Researcher: Which surface of Psb28, a protein best known for its role in photosystem II assembly, does this nanobody cover? Here are the two starting chains, each numbered sequentially rather than by an antibody scheme.
Target, Psb28: MVATIQFVAGINEEAKDIKIRGFRNSPRKTAIFSFETPRARNTANKIERMRLSDEEGSLDVTDVRAQFLNGEFAGVECVYEMLTEPEFERFMRFMERYAEANGLEFGRQ
Binder, starting nanobody: EVQLVESGGGLVQAGGSLRLSCVASGITDDLENMAWYRQPPGNERDWVATIFEDWFLYADSVKGRFTVSRDNAKNTLYLQMNSLEPEDTATYYCWDDDNEIWGQGTLVTVSS

Computed backbone of the complex, before any changes:
């Protein structure tokens, strides 16, 4: 199963940027996804969650922030909080599969 | 106290290369969560690249051209920038995610 990011079932999205942040003395991690022009165009200001899916199943991200500039849609930012090491490891397996499927430069040194 | 000092910026012609350095001082041993950002003139600060533990990730605009690396012996984060374009003109900032601090920035100007 190809790893995908979707706002609307069946419509694949491509993130403009993906950032990962860690926190000192904590297993907590945060991944921040930015989308400039979501393919789910007619519902961009009503996007309620981002679904990350691969062969292991789906991860739902509900912290979704639509951005507007001068009353017009400018993008979407999604914030995925991971509180434990197993959650982060699961997410990183998704990221490896997603990057491979989409030609992104993501990896391990 | 932790401080980050960027260096290596300058004027370069399109197609050229630069290597930026970010030296951390006052650290404990936590150069594992670092990133580069850039702020083009008159614009917002944009994410460029992240090194997180053994992982790396690049913004789409710089993939294949920029490489982030770390030298733990020198407490230094590097950004190797190749095939520079005028659109890469910006002040480049180092960010330490663990301590939530910014460096002062180093200016990169790419002329056509």
């Amino acid at each position: 199963m190809v790893a995908t990011i979707q706002f609307v079932a069946g419509i694949n999205e491509e993130a403009k940027d993906i950032k990962i942040r860690g926190f000192r003395n904590s297993p907590r991690k945060t991944a921040i996804f930015s989308f400039e022009t979501p393919r789910a165009r007619n519902t961009a200001n009503k996007i309620e969650r981002m679904r990350l899916s691969d062969e292991e199943g789906s991860l739902d991200v509900t912290d979704v922030r639509a951005q507007f500039l001068n009353g017009e849609f400018a993008g979407v930012e999604c914030v995925y909080e991971m509180l434990t090491e197993p959650e982060f490891e699961r997410f990183m397996r998704f990221m490896e599969r997603y990057a491979e499927a989409n030609g992104l430069e993501f990896g391990r040194q | 106290e932790v401080q980050l000092v960027e260096s290596g910026g300058g004027l370069v012609q399109a197609g050229g290369s630069l290597r930026l350095s970010c030296v951390a001082s006052g650290i404990t041993d936590d150069l594992e969560n670092m990133a580069w950002y850039r702020q083009p003139p008159g614009n917002e600060r944009d994410w460029v690249a992240t090194i997180f533990e053994d992982w790396f990730l690049y913004a789409d605009s710089v993939k294949g051209r920029f490489t982030v690396s770390r030298d733990n012996a020198k407490n230094t984060l590097y950004l190797q920038m190749n095939s520079l374009e005028p659109e890469d003109t910006a002040t480049y900032y180092c960010w330490d995610d663990d301590n939530e601090i910014w460096g002062q920035g180093t200016l990169v100007t790419v002329s056509s």

Modeller: It covers a mixed surface: strand residues around Arg21 and Lys29, the end strand from Glu105 to Arg108, and a helix face with Phe88 and Met92. The binder's CDR2 does most of the work. Its Phe52 lies on Arg21, Gly22, Lys29 and Phe88, Trp55 reaches Met92, and Phe56 lies along the end strand. In CDR3, Asp97 forms a salt bridge with the target's Arg21. Structures and binding effects here are all computed predictions; none has been measured.

Researcher: Trial 1 changes one CDR2 residue. Would you expect Glu53 to Arg to loosen this binder's hold on the target?

Modeller: Yes, the predicted hold is plainly looser, so the baseline stays as it was. Glu53 only grazes the target's Lys29. With Arg53 the complex can't be placed reliably, so there are no new contacts to read. Arginine does put a positive charge near a lysine, but that alone doesn't establish the cause.

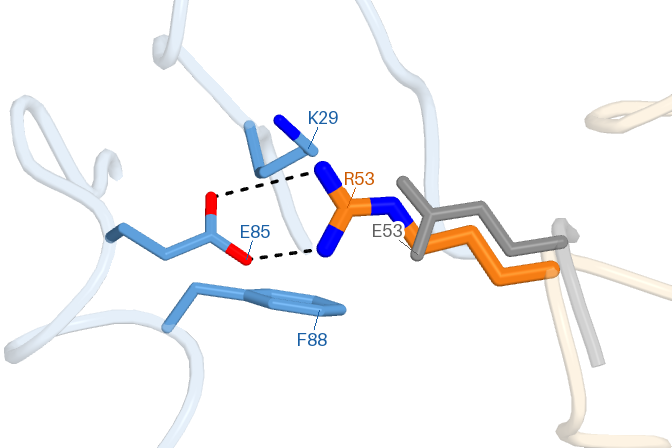
Glu53 to Arg in close-up, with the old side chain in gray, the new one in orange, and the target's Lys29, Glu85 and Phe88 in blue. Only one of the repeated predictions is pictured each time, with dashes for its possible hydrogen bonds; the text counts only contacts that most of the models share.

Researcher: Trial 2 pairs Phe52 to Asp in CDR2 with Asp98 to Ser in CDR3. What would you expect if both were applied to the binder and then tested against the target?

Modeller: Expect weaker binding, by a plain margin in the prediction; neither mutation is kept. Phe52 covers the target's Arg21, Gly22, Lys29 and Phe88, while Asp98 merely skims Gly22, Phe23 and Arg24. The altered complex has no dependable pose. Losing an aromatic side chain beside Phe88 may be part of the cost, but the two mutations can't be separated.

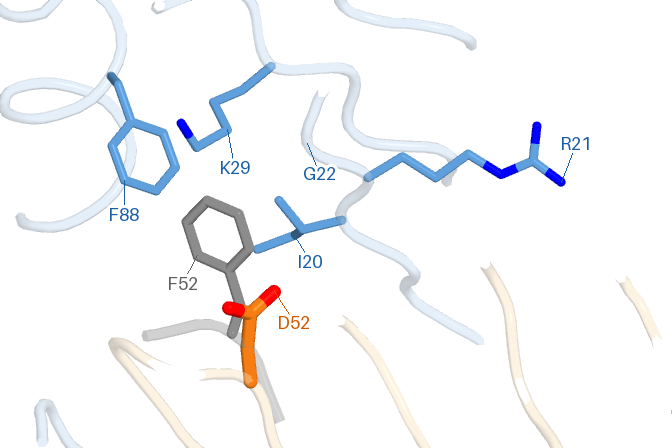
Phe52 to Asp in close-up, with the target's Ile20, Arg21, Gly22, Lys29 and Phe88.

Researcher: Trial 3 makes two CDR2 mutations, Asp54 to Glu and Tyr58 to Leu. Do they improve binding to the target?

Modeller: Yes, predicted binding is plainly better, and both join the baseline. Glu54 keeps everything Asp54 had: the salt bridge and packing with the target's Arg108, and the backbone pairing with Gln109. Leu58 still rests on Glu105, as Tyr58 did, and adds a backbone-to-backbone hydrogen bond with it. That new bond may help, though the pair shares the credit.

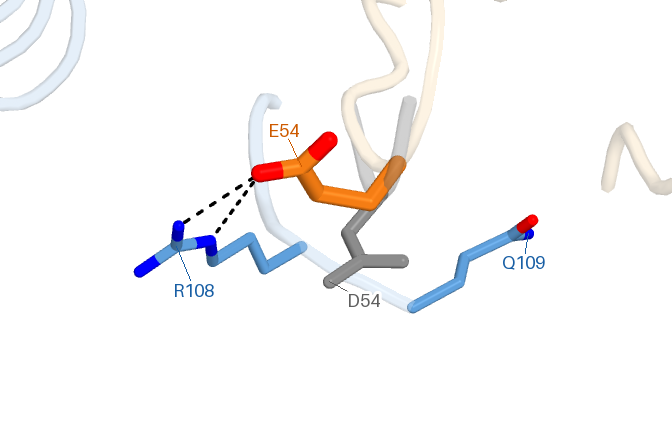
Asp54 to Glu in close-up, with the target's Arg108 and Gln109.

Researcher: Trial 4 moves to CDR3. Would you expect Asp97 to Ile to loosen this binder's hold on the target?

Modeller: No, it tightens it, and by a large predicted margin; Ile97 enters the baseline. The salt bridge between Asp97 and the target's Arg21 disappears, and Ile97 instead packs against Lys19 and Arg21. Elsewhere, the binder's Asn33 now touches Arg21 and Thr50 hydrogen-bonds to the backbone of Ile18, while Phe52 loses Arg21, Gly22 and Lys29. A likely reason is that isoleucine can lie against the carbon chains of the lysine and arginine.

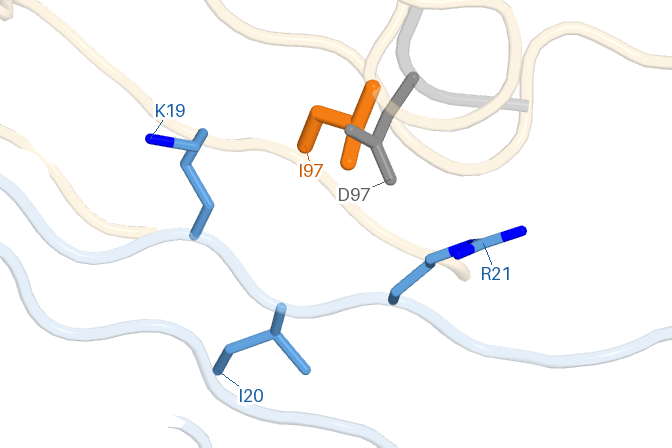
Asp97 to Ile in close-up, with the target's Lys19, Ile20 and Arg21.

Researcher: Trial 5 is in CDR1. What would you expect if Thr28 to Gly were applied to the binder and then tested against the target?

Modeller: Expect stronger binding, plainly so in the prediction, and Gly28 is carried forward. Neither threonine nor glycine has a steady contact with the target here. The one gain is elsewhere, where the binder's Lys63 hydrogen-bonds to the backbone of the target's Leu104. The contacts don't really explain this result.

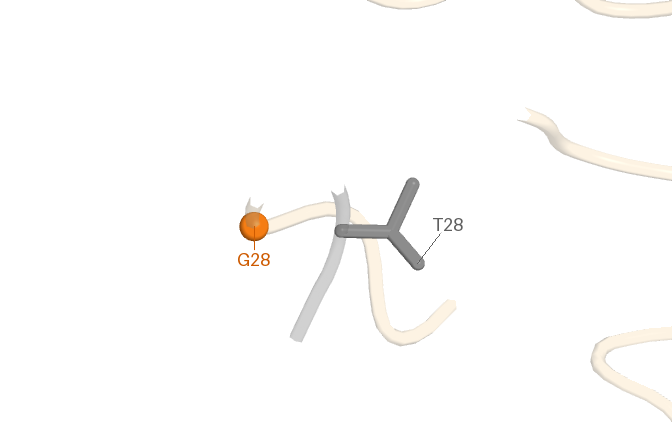
Thr28 to Gly in close-up, with no target residue near enough to be drawn.

Researcher: Trial 6 combines Ala35 to Tyr in CDR1 with Phe56 to Leu in CDR2. Does the pair improve binding to the target?

Modeller: No, it makes predicted binding much worse, and the baseline is unchanged. Tyr35 gains contacts, packing on the target's Lys19 and hydrogen-bonding to the backbone of Ile20. Phe56 had lain across Glu105, Gly107, Arg108 and Gln109; Leu56 keeps the backbone pairing with Gly107 but packs only on Gln109. The binder's Asp30 also loses its salt bridge with Arg24. Leucine's smaller, non-aromatic side chain may cover too little, but the pair hides each share.

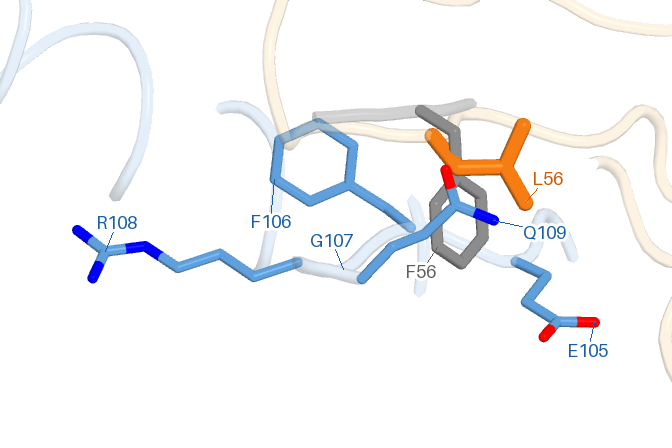
Phe56 to Leu in close-up, with the target's Glu105, Phe106, Gly107, Arg108 and Gln109.

Researcher: Trial 7 has two neighbouring CDR2 mutations, Trp55 to Tyr and Phe56 to Leu. Would you expect them to loosen this binder's hold on the target?

Modeller: Yes, it loosens greatly in the prediction, and neither is kept. Tyr55 holds on to the target's Met92, Phe106 and Arg108, and adds Phe88 and a hydrogen bond to Arg108. Leu56 again packs only on Gln109. The binder's Asn33 also lets go of Arg21 and the backbone of Gly22. The thinner cover at position 56 is a reasonable suspect, not a proven cause.

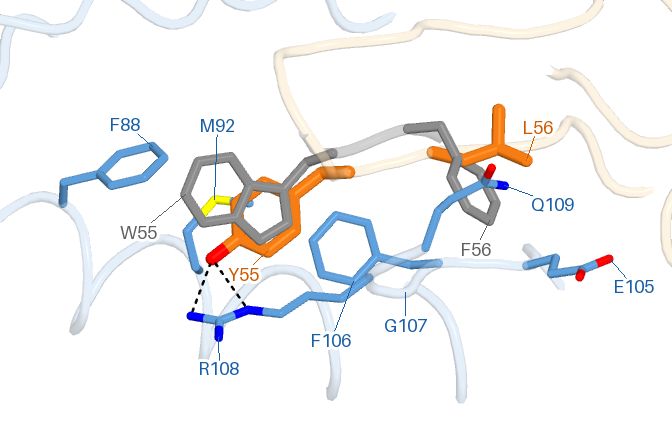
Trp55 to Tyr and Phe56 to Leu in close-up, with the target's Phe88, Met92, Glu105, Phe106, Gly107, Arg108 and Gln109.

Researcher: Trial 8 joins Leu57 to Ala in CDR2 and Ile97 to Phe in CDR3. What would you expect if both were applied to the binder and then tested against the target?

Modeller: Expect much weaker binding, according to the prediction; the baseline stands. Leu57 sits among the target's Ile18, Met95, Leu104 and Phe106, and Ile97 packs on Lys19 and Arg21. No trustworthy pose emerges for the double mutant. Alanine is probably too small to replace leucine in such nonpolar company, but phenylalanine's part is unknown.

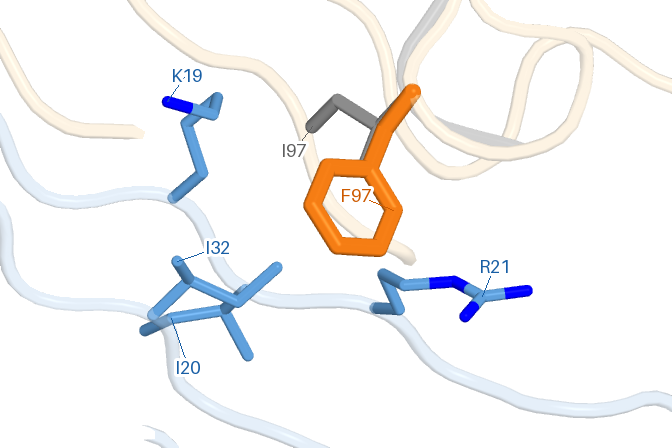
Ile97 to Phe in close-up, laid onto the earlier design's pose, with the target's Lys19, Ile20, Arg21 and Ile32.

Researcher: Trial 9 pairs Asn33 to Ser in CDR1 with Glu53 to Arg in CDR2. Does this improve binding to the target?

Modeller: Yes, plainly, by prediction, and both mutations enter the baseline. Ser33 still packs on the target's Arg21, but its hydrogen bond moves from the backbone of Gly22 to that of Ile20. Glu53 gives up a salt bridge with Lys29, leaving Arg53 near a like charge. The binder's Phe52 recovers Arg21, Gly22 and Lys29 while losing Met92. That recovery may outweigh the lost salt bridge. Arg53 looked harmful by itself in the starting design, so its effect may depend on its surroundings.

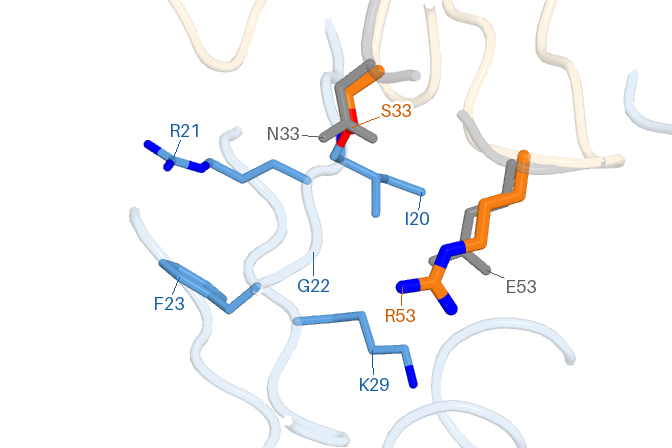
Asn33 to Ser and Glu53 to Arg in close-up, with the target's Ile20, Arg21, Gly22, Phe23 and Lys29.

Researcher: Trial 10 returns to CDR2. Would you expect Leu58 to Ile to loosen this binder's hold on the target?

Modeller: No, the predicted hold is about unchanged, and the baseline keeps Leu58. Ile58 retains both the packing and the backbone pairing with the target's Glu105. Phe56 loses Phe106 and Gly64 loses its backbone hydrogen bond to Glu105, with no clear penalty. The two side chains are similar in size and equally nonpolar, which probably explains the tie.

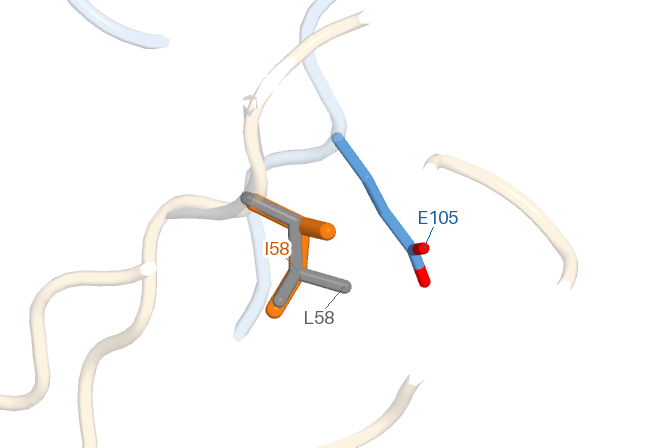
Leu58 to Ile in close-up, with the target's Glu105.

Researcher: Trial 11 combines Glu32 to Asp in CDR1 with Ile97 to Val in CDR3. What would you expect if both were applied to the binder and then tested against the target?

Modeller: Expect roughly unchanged binding in the prediction; neither is carried forward. Glu32 had only a glancing contact with the target's Gly22, and Asp32 has none. Val97 still packs on Lys19, and its backbone hydrogen-bonds to Arg21. The binder's Glu100 gains a salt bridge with Arg21 as Ser33 loses its packing there. Valine is nonpolar like isoleucine, so it probably does a similar job.

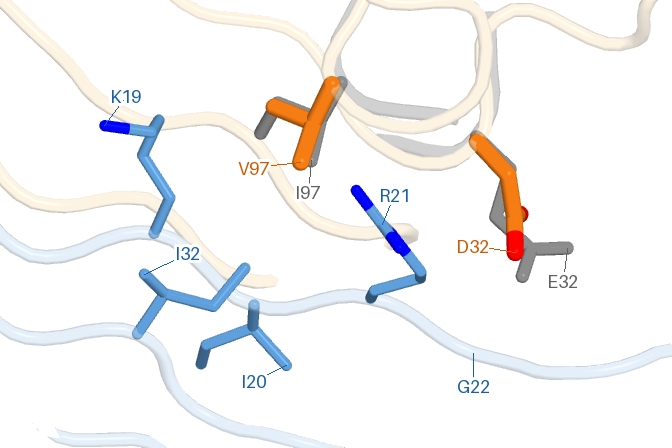
Ile97 to Val and Glu32 to Asp in close-up, with the target's Lys19, Ile20, Arg21, Gly22 and Ile32.

Researcher: Trial 12 is a single CDR3 mutation. Does Asp98 to Ala improve binding to the target?

Modeller: No, it's roughly neutral by prediction, and Asp98 stays. Asp98 has a salt bridge with the target's Arg21 in this baseline, whereas Ala98 hardly meets that residue. The salt bridge may earn little overall, since charged groups must give up water to pair.

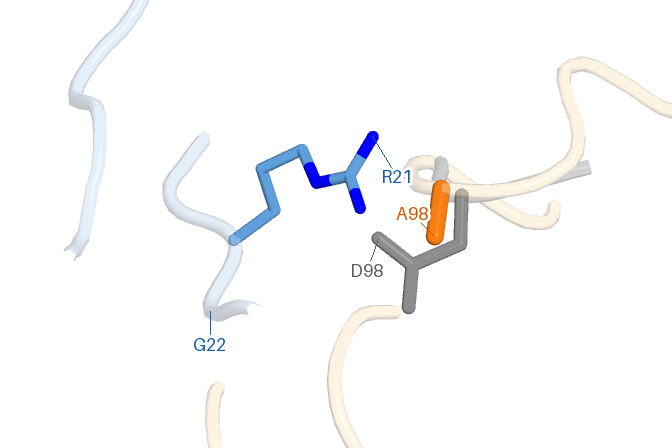
Asp98 to Ala in close-up, with the target's Arg21 and Gly22.

Researcher: Trial 13 pairs Ser33 to Asp in CDR1 with Phe52 to Trp in CDR2. Would you expect this to loosen this binder's hold on the target?

Modeller: Yes, it loosens by a large predicted margin, and the baseline is kept. Ser33 hydrogen-bonds to the backbone of the target's Ile20 and packs on Arg21; Phe52 covers Ile20, Arg21, Gly22, Lys29 and Phe88. The double mutant gives no reliable pose. Tryptophan's extra bulk may not fit where phenylalanine does, but neither mutation is isolated.

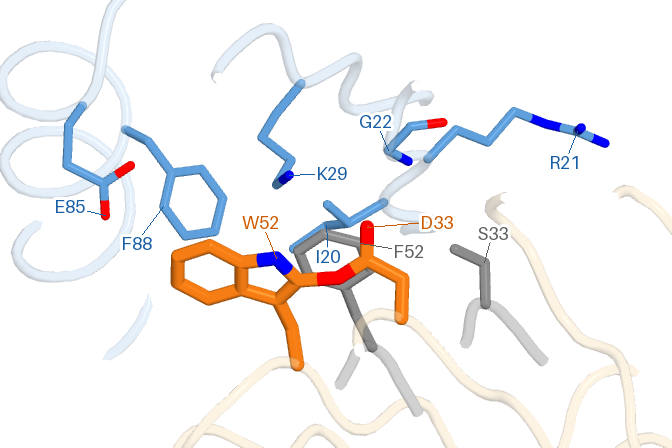
Phe52 to Trp and Ser33 to Asp in close-up, with the target's Ile20, Arg21, Gly22, Lys29, Glu85 and Phe88.

Researcher: Trial 14 is in CDR2. What would you expect if Thr50 to Asp were applied to the binder and then tested against the target?

Modeller: Expect weaker binding, plainly so in the prediction; Thr50 remains. Thr50 hydrogen-bonds to the backbone of the target's Ile18 and packs on Lys19. Asp50 gains a salt bridge with Lys19 but loses the bond to Ile18 and sits near Asp17, another negative charge. That repulsion probably offsets the new attraction. Contacts from Ser33 to Arg21, Phe56 to Phe106 and Leu57 to Ile18 also go.

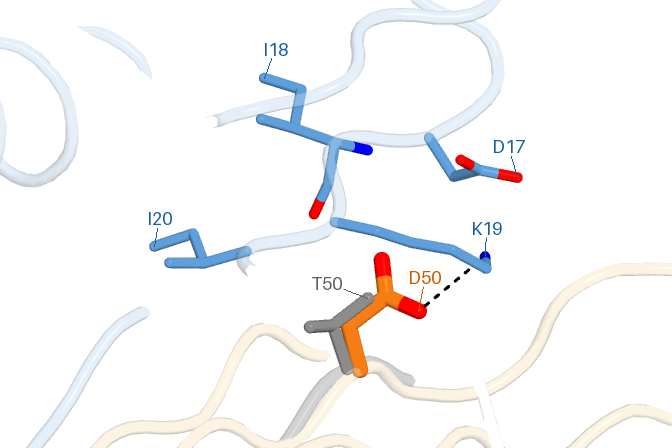
Thr50 to Asp in close-up, with the target's Asp17, Ile18, Lys19 and Ile20.

Researcher: Trial 15 changes two CDR2 aromatics, Phe52 to Asn and Phe56 to Leu. Does the pair improve binding to the target?

Modeller: No, it makes predicted binding much worse, and the baseline is unchanged. Phe52 spans the target's Ile20, Arg21, Gly22, Lys29 and Phe88, while Phe56 spans Glu105 through Gln109. With both replaced, the pose is no longer dependable. Removing two aromatic side chains likely strips away much of the cover, though their shares can't be split.

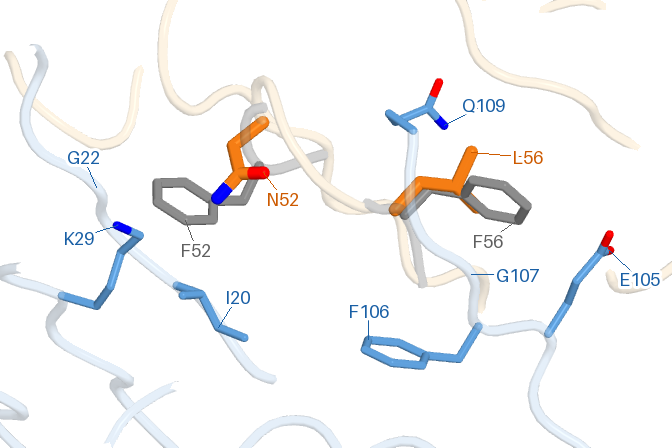
Phe56 to Leu and Phe52 to Asn in close-up, with the target's Ile20, Gly22, Lys29, Glu105, Phe106, Gly107 and Gln109.

Researcher: Trial 16 revisits position 53 in CDR2. Would you expect Arg53 to Gln to loosen this binder's hold on the target?

Modeller: No, the hold is about unchanged in the prediction, and Arg53 stays. Arg53 sits near the target's Lys29, a like charge; Gln53 only brushes it. Removing the positive charge brings no clear gain, so any repulsion there is probably minor.

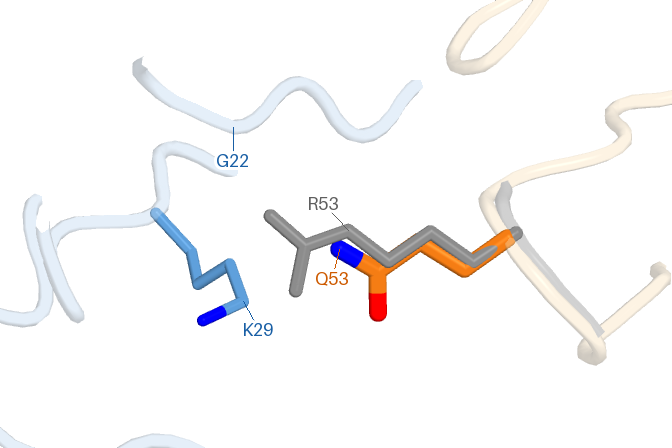
Arg53 to Gln in close-up, with the target's Gly22 and Lys29.

Researcher: Which design is the overall best, and what does it carry?

Modeller: It is the baseline set in trial 9, with Thr28 to Gly, Asn33 to Ser, Glu53 to Arg, Asp54 to Glu, Tyr58 to Leu and Asp97 to Ile. Its predicted binding is far stronger than the starting design's.
Final binder: EVQLVESGGGLVQAGGSLRLSCVASGIGDDLESMAWYRQPPGNERDWVATIFREWFLLADSVKGRFTVSRDNAKNTLYLQMNSLEPEDTATYYCWDIDNEIWGQGTLVTVSS

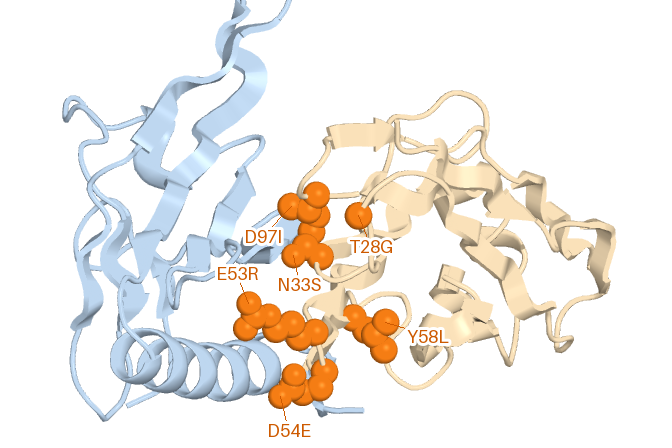
The whole final complex, with the target in pale blue, the binder in pale orange, and the side chains that differ from the start as orange spheres.

Researcher: What does this target want from a binder?

Modeller: The predictions favor a CDR2 rich in nonpolar and aromatic side chains. Phe52 covers the Arg21, Lys29 and Phe88 area, and Phe56 covers the end strand. Every replacement tried at either position lost, but always alongside another mutation, so keeping both is prudent rather than proven. The same caution applies to Leu57, which sits in a nonpolar pocket of contacts, and to Trp55.

The clearest single lesson is position 97: facing Lys19 and Arg21, nonpolar isoleucine is favored over aspartate, and valine seems to serve about as well. Position 58 accepts leucine or isoleucine against Glu105. At 54, an acid suits Arg108. At 50, a small polar threonine is favored; avoid aspartate there, near Asp17. Serine at 33 looks suitable, though it was never tested alone.

Positions 53 and 98 seem forgiving in the final design, so a charge pair at the edge isn't automatically worth pursuing. Gly28 is favored for reasons the contacts don't show.